# Fitting a minibinder to the surface of YoeB

The surface of YoeB covered by this binder is a patch of largely nonpolar strand residues, bordered by a helix bearing acidic side chains and by loops rich in aromatic and basic ones. The target is a putative mRNA interferase from Enterobacterales, and the 93-residue minibinder meets it with its second and third helices. All structures and changes in binding described here come from computation, with none measured.

Target sequence: MTPRITPEAQADIDFWKQNDPKVKQKIDTLVRDALEHPFQGLGKPEALKHHKPLWSRRITKEHRLVYYIKDDSLIIVSCRYHYVNL

Starting binder sequence: MTVREKFRRQARRFFRAVREHRRLLRLAEEKAGRGRPPTPGLAALFWLADKYRKAALEYYRRFRRTGSERDYLIFRALAEQYIKFVRRIAAAV

Backbone model:
Amino acid sequence: MTPRITPEAQADIDFWKQNDPKVKQKIDTLVRDALEHPFQGLGKPEALKHHKPLWSRRITKEHRLVYYIKDDSLIIVSCRYHYVNL
Amino acid sequence: MTVREKFRRQARRFFRAVREHRRLLRLAEEKAGRGRPPTPGLAALFWLADKYRKAALEYYRRFRRTGSERDYLIFRALAEQYIKFVRRIAAAV
């Protein structure tokens, strides 16, 4: 399975590289795990009930990795903020 | 133009986009109910729009408390991104 990063997710990744490399490292770990098993494993993977077919994994209390699967690719949509509970 | 005048102008644009976003969500729900669910890409646009709407609304409320130019500039940047996502949804729905 091939990772693909949207422009929005790339901006989030660049933010983390500059501002908190530990968070960037956690994102890398979660992406590697999702490439092997997209619907289970690290970060309490959950389907987003109002945004199918999107999935979410926890990065921190305040941030989520959001992605979906298309054509044997893992599409990373976002890795900063979590506003589902606002 | 004062910061407060710029803020009111941007707020009108932002809330106009909120109304359009709501309309587009209802349209997408109607299509899903007829067996045409949103594509993954469209679902991603809706998620991103919702993320930026909530972030922009947070800074809208902050500016109303503080009046600070910093809070206005952050609100403006988030609202402009939100408006762009709503336009992309409109083109894809």

Each mutant carries one substitution in the binder and is compared with its parent, the best design up to that point.

## The middle of helix 2

What happens when the lysine midway along helix 2 becomes methionine, in K51M? The substitution is predicted to impair binding, and the parent stays. Binder K51 forms a salt bridge with target D12, donates hydrogen bonds to target S78 and the backbone of R80, and lies against target Y81. The mutant cannot be placed reliably on YoeB. Methionine has a similar reach but lacks the ammonium group, which suggests that those polar interactions matter.

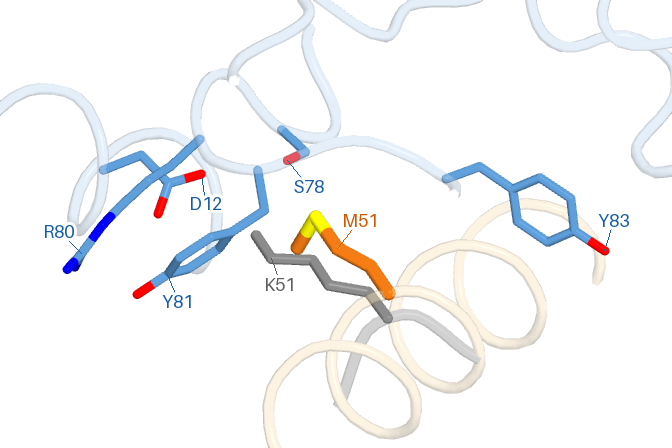
Binder K51M is shown with the old side chain in gray, the new one in orange, and target D12, S78, R80, Y81 and Y83 in blue. Dashes in these pictures mark polar contacts in a single prediction; the text goes by what most predictions agree on, which may be fewer bonds.

How does arginine fare at the same position, in K51R? It too is predicted to impair binding, so lysine is kept. The charge survives, yet no dependable model of the complex emerges. Positive charge alone therefore seems insufficient: the broad, flat guanidinium group may not fit among target D12, S78 and R80 as the compact tip of lysine does.

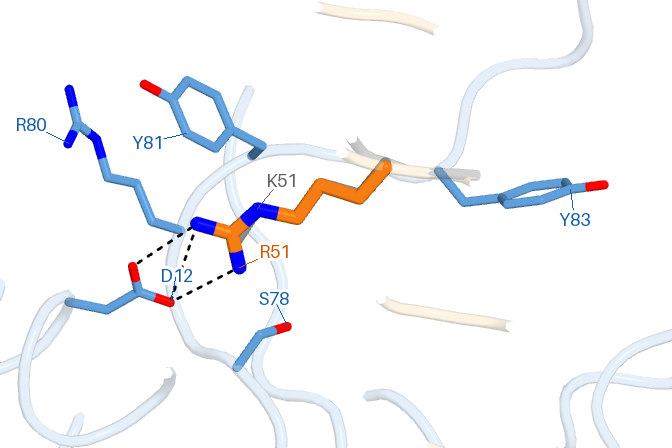
Binder K51R appears among target D12, S78, R80 and Y81.

What does L48F do, one turn earlier in the helix? Binding is predicted to suffer, and leucine stays. Binder L48 rests against target E8 and V77, where the target's helix meets its strands, whereas the mutant has no well-defined bound position. Both side chains are hydrophobic, so the likely difficulty is the size and rigidity of the ring.

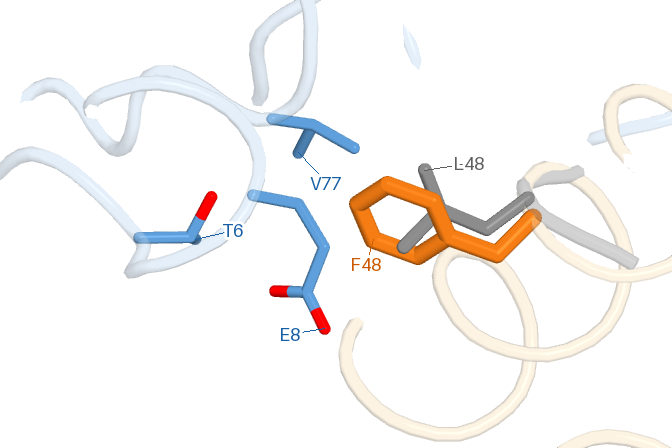
Binder L48F is drawn with target T6, E8 and V77.

## The start of helix 2 and the face of helix 3

What follows from G41E, near the start of helix 2? This substitution is predicted to improve binding greatly, and the mutant becomes the parent. Glycine only grazes target Y68, while glutamate extends along target K70 and forms a salt bridge with it. The new charge pair is the likely source of the gain, perhaps helped by glutamate's greater tendency to form a helix.

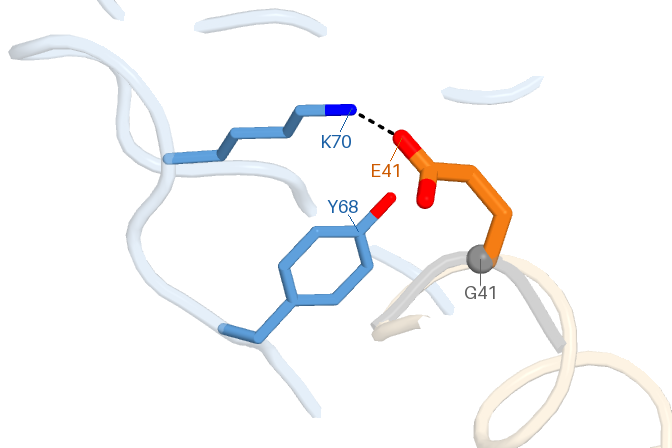
Binder G41E is shown beside target Y68 and K70.

How does the neighboring substitution P40F compare? Predicted binding is about the same, so proline is retained. Binder P40 sits against target P53 and Y68. Phenylalanine keeps those partners and also reaches target K70, but binder E41 stops packing against that lysine. One contact apparently replaces another without a net benefit.

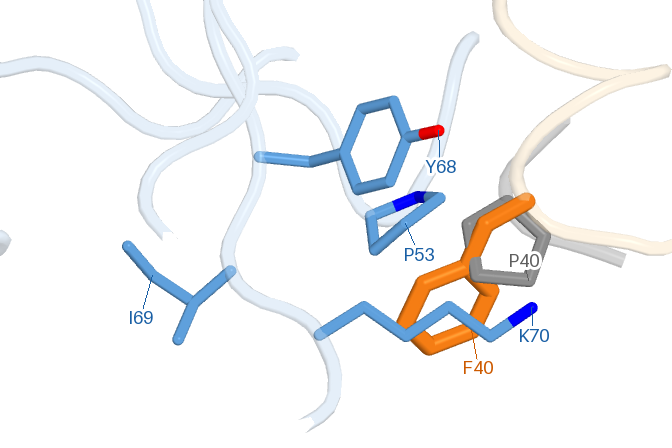
Binder P40F appears with target P53, Y68, I69 and K70.

What is the effect of Q81K, on helix 3? It is predicted to improve binding and is carried forward alongside G41E. Glutamine has no lasting contact with YoeB, whereas lysine forms a salt bridge with target E8. That glutamate already pairs with binder R88, so this acidic edge of the site seems able to use more positive charge.

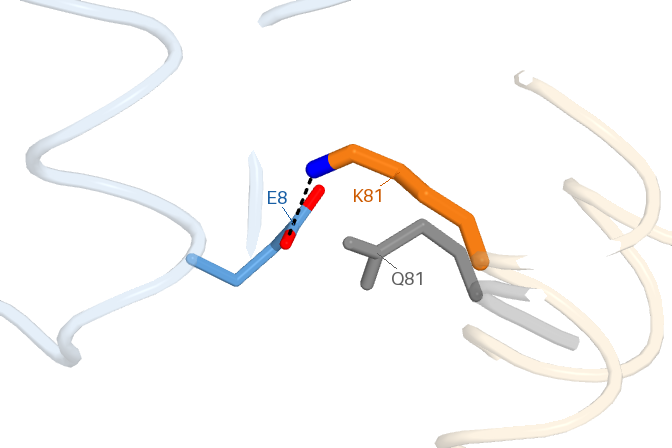
Binder Q81K is drawn with target E8.

## Helix 2 along the strands and loops

What comes of exchanging an acid for a hydrophobic residue in mid-helix, with D50L? The prediction is essentially unchanged, and the parent stays. Binder D50 makes a hydrogen bond to target H51, which leucine gives up while settling against target L86. The polar and nonpolar contacts may be of similar value, or neither may contribute much.

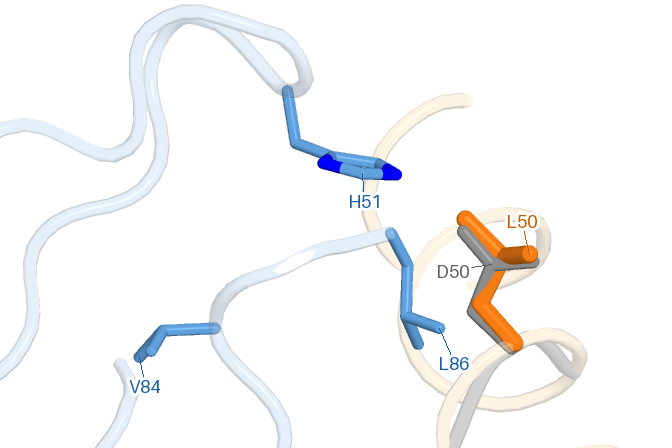
Binder D50L is shown near target H51, V84 and L86.

How does the interface respond to A44Y? The substitution is predicted to impair binding severely and is dropped. The methyl group of binder A44 lies against target V77, on a strand, and with tyrosine there the complex can no longer be modelled with confidence. Helix 2 probably passes so close to the target here that a large ring would force them apart.

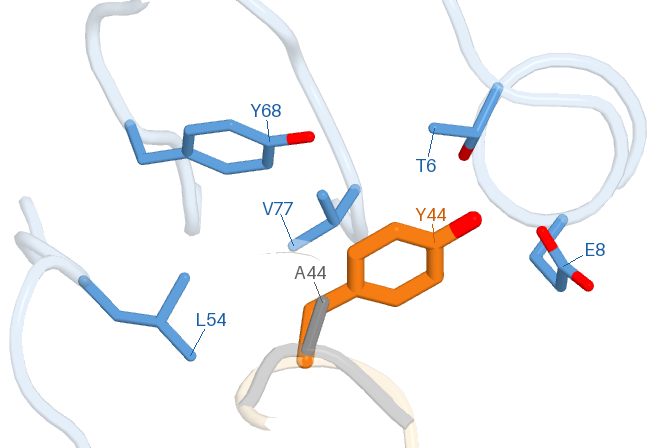
Binder A44Y appears among target T6, E8, L54, Y68 and V77.

What if one aromatic residue replaces another further along the helix, in Y52W? Binding is expected to stay about level, and tyrosine is kept. Binder Y52 makes a hydrogen bond to target E8, while tryptophan leans on target Y81 instead. Packing by the larger ring plausibly makes up for the lost polar contact.

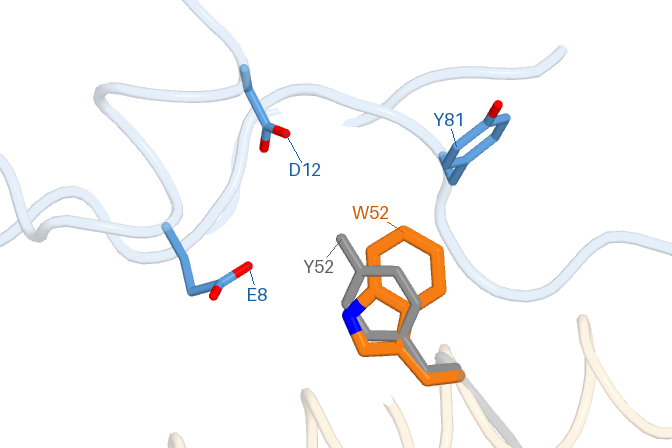
Binder Y52W is drawn with target E8, D12 and Y81.

Back at the start of the helix, what does E41Y do? It is predicted to impair binding greatly, so glutamate remains. The salt bridge and packing with target K70 disappear, and tyrosine merely brushes target Y68, much as glycine does. Binder W47 also loses contact with target L48. Taken together, the variants at binder position 41 suggest that negative charge is what helps and that bulk cannot replace it.

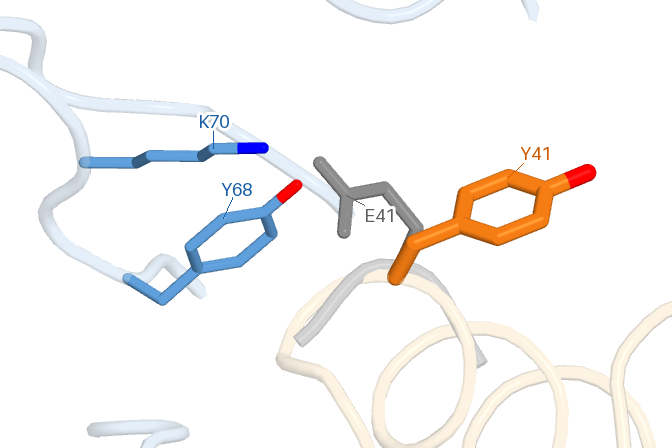
Binder E41Y is shown beside target Y68 and K70.

## Helix 2 beside the target's loops

How does A43L, early in helix 2, turn out? Leucine is predicted to impair binding and is not adopted. Like alanine, it only skims target H51, K52, P53 and L54, so its extra size brings no firm packing. Binder D50 also loses its hydrogen bond to target H51, but D50L gives up that bond at no evident cost. The contacts therefore leave this result largely unexplained.

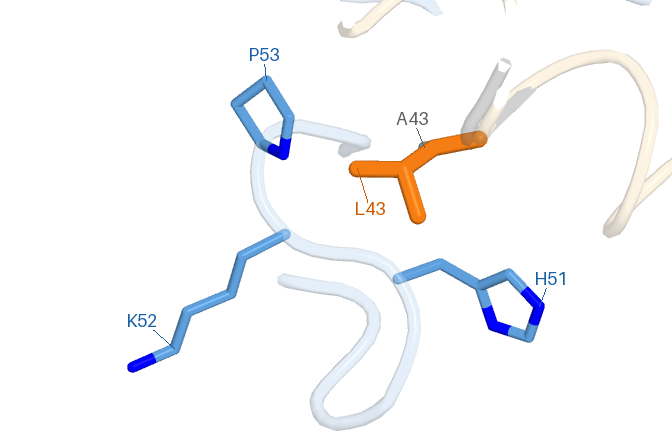
Binder A43L appears with target H51, K52 and P53.

What does the same exchange do later in the helix, as A55L? Here it is predicted to improve binding, and the mutant becomes the parent. Alanine makes no persistent contact, while leucine reaches Y81 and L86 in the target's C-terminal loop. Covering these nonpolar surfaces probably accounts for the gain, which comes even though binder D50 again loses its hydrogen bond to target H51.

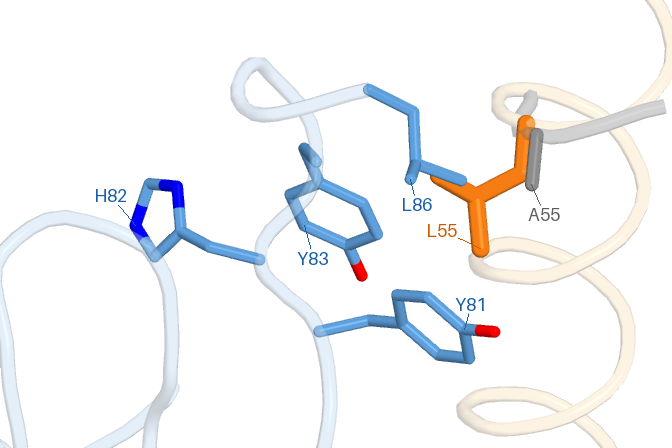
Binder A55L is drawn among target Y81, H82, Y83 and L86.

How does D50L behave in this new parent? Once more, predicted binding hardly moves, and aspartate stays. Binder D50 now has only a glancing contact with target H51, and leucine again lies against target L86. With no hydrogen bond left to sacrifice there is still no gain, which suggests that this leucine contact is worth little.

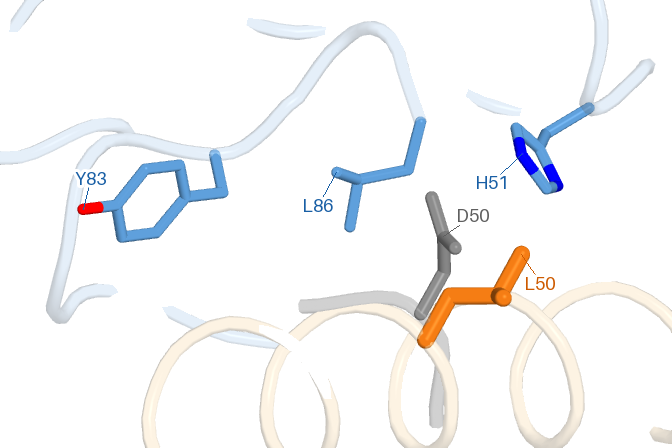
Binder D50L is shown with target H51, Y83 and L86.

What happens when a ring gives way to a flexible chain, in F46M? No appreciable change in binding is predicted, so the parent is retained. Phenylalanine and methionine each make only slight contact with target H51. This helix 2 position appears to lie on the fringe of the interface, where either side chain serves.

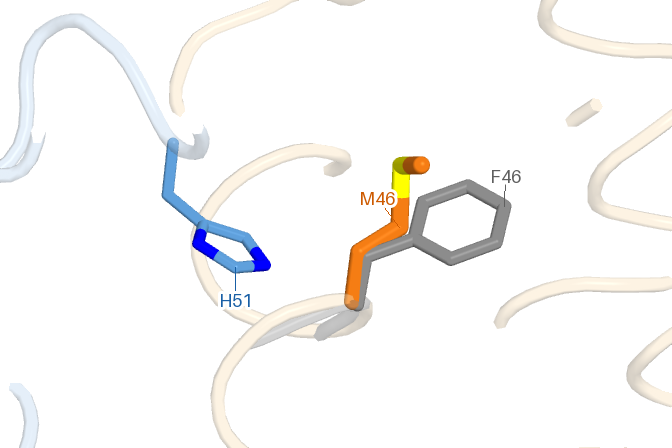
Binder F46M appears next to target H51.

## Around the rim of the site

What is the result of R88H, near the end of helix 3? Histidine is predicted to impair binding, and arginine is kept. Binder R88 forms a salt bridge with target E8, whereas histidine finds no stable partner on YoeB. Being shorter and mostly uncharged at neutral pH, it presumably lacks both the reach and the attraction. Binder K81 does not seem to make the arginine redundant.

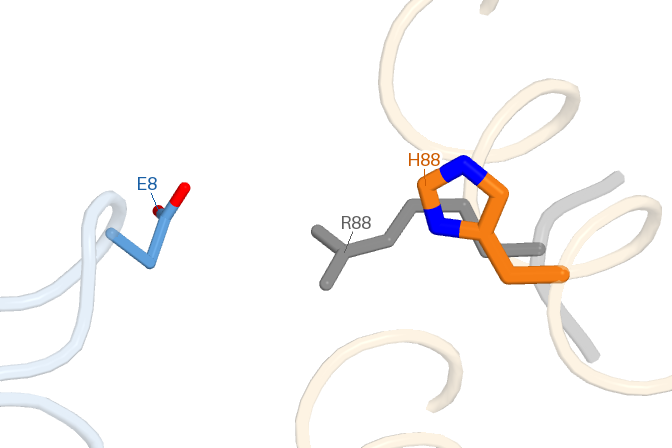
Binder R88H is drawn with target E8.

Returning to helix 2, how does Y52L fare? The prediction is impaired binding, so tyrosine stays. In the current parent, binder Y52 rests against target Y81, having shifted from its earlier hydrogen bond with target E8. Leucine holds on to neither. Since tryptophan is tolerated in an earlier parent, this position seems to need the reach or flat face of an aromatic ring.

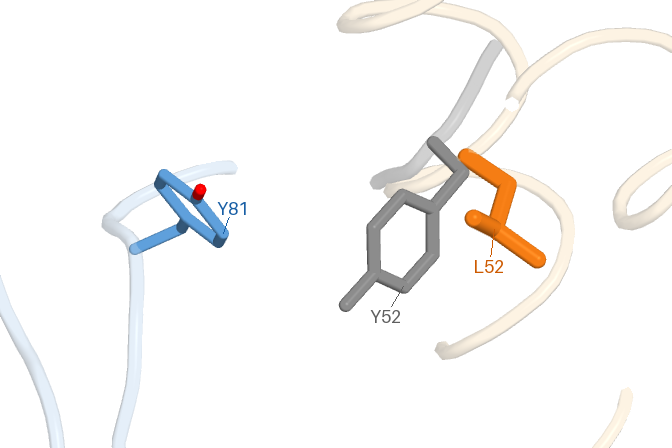
Binder Y52L is shown beside target Y81.

What does isoleucine do early in helix 2, in A43I? It is predicted to improve binding and is kept. Alanine only grazes target H51, K52 and L54, while isoleucine fits against H51 and K52. Leucine is the same size yet fares poorly here, so shape is the likely distinction: branching next to the backbone may put nonpolar atoms where this loop can meet them. The two mutants have different parents, however, which makes the comparison imperfect.

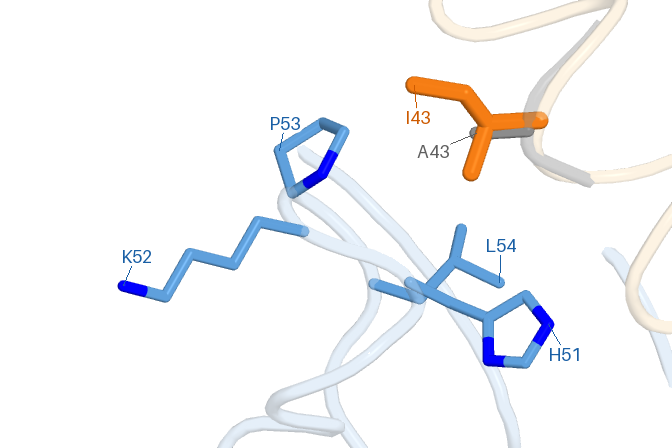
Binder A43I appears with target H51, K52, P53 and L54.

## The whole interface

The best design combines G41E, A43I, A55L and Q81K. It is predicted to bind far better than the starting design, and its interface is modelled with confidence.

Final binder sequence: MTVREKFRRQARRFFRAVREHRRLLRLAEEKAGRGRPPTPELIALFWLADKYRKLALEYYRRFRRTGSERDYLIFRALAEKYIKFVRRIAAAV

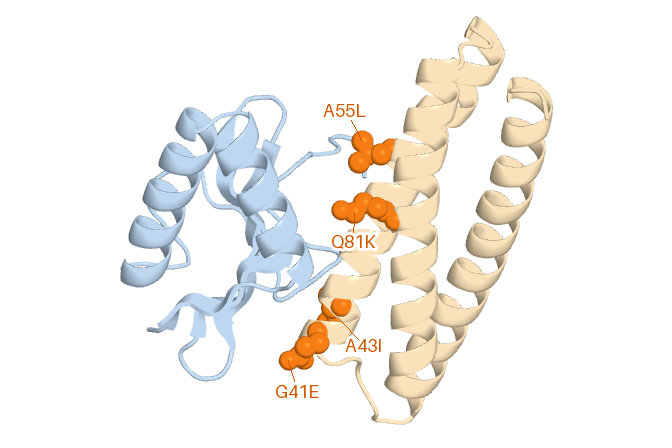
The final complex is shown with the target in pale blue, the binder in pale orange, and the side chains changed by G41E, A43I, A55L and Q81K as orange spheres.

At the center of the site, the predictions favor a closely fitted nonpolar face on helix 2. Binder W47, which is never varied, lies against target L48, H51, L54, V66, V77 and S78. Beside it, the binder's small A44 and aliphatic L48 cover target V77. Lysine is preferred at binder position 51, where it keeps its hydrogen bonds to target S78 and the R80 backbone, although its salt bridge with target D12 is absent from the final model.

Around that center, the predictions favor complementary charges: binder E41 opposite target K70, and binder K81 and R88 opposite target E8. The target's loops call for shaped hydrophobic groups, with isoleucine at binder position 43 against target H51 and K52, and an aromatic residue at binder position 52 and leucine at 55 against target Y81.

The substitutions tried at binder positions 40, 46 and 50 make little predicted difference. The choices that the predictions disfavor in the binder are aromatic rings at 41, 44 and 48, methionine or arginine at 51, histidine at 88, and leucine at 43 or 52.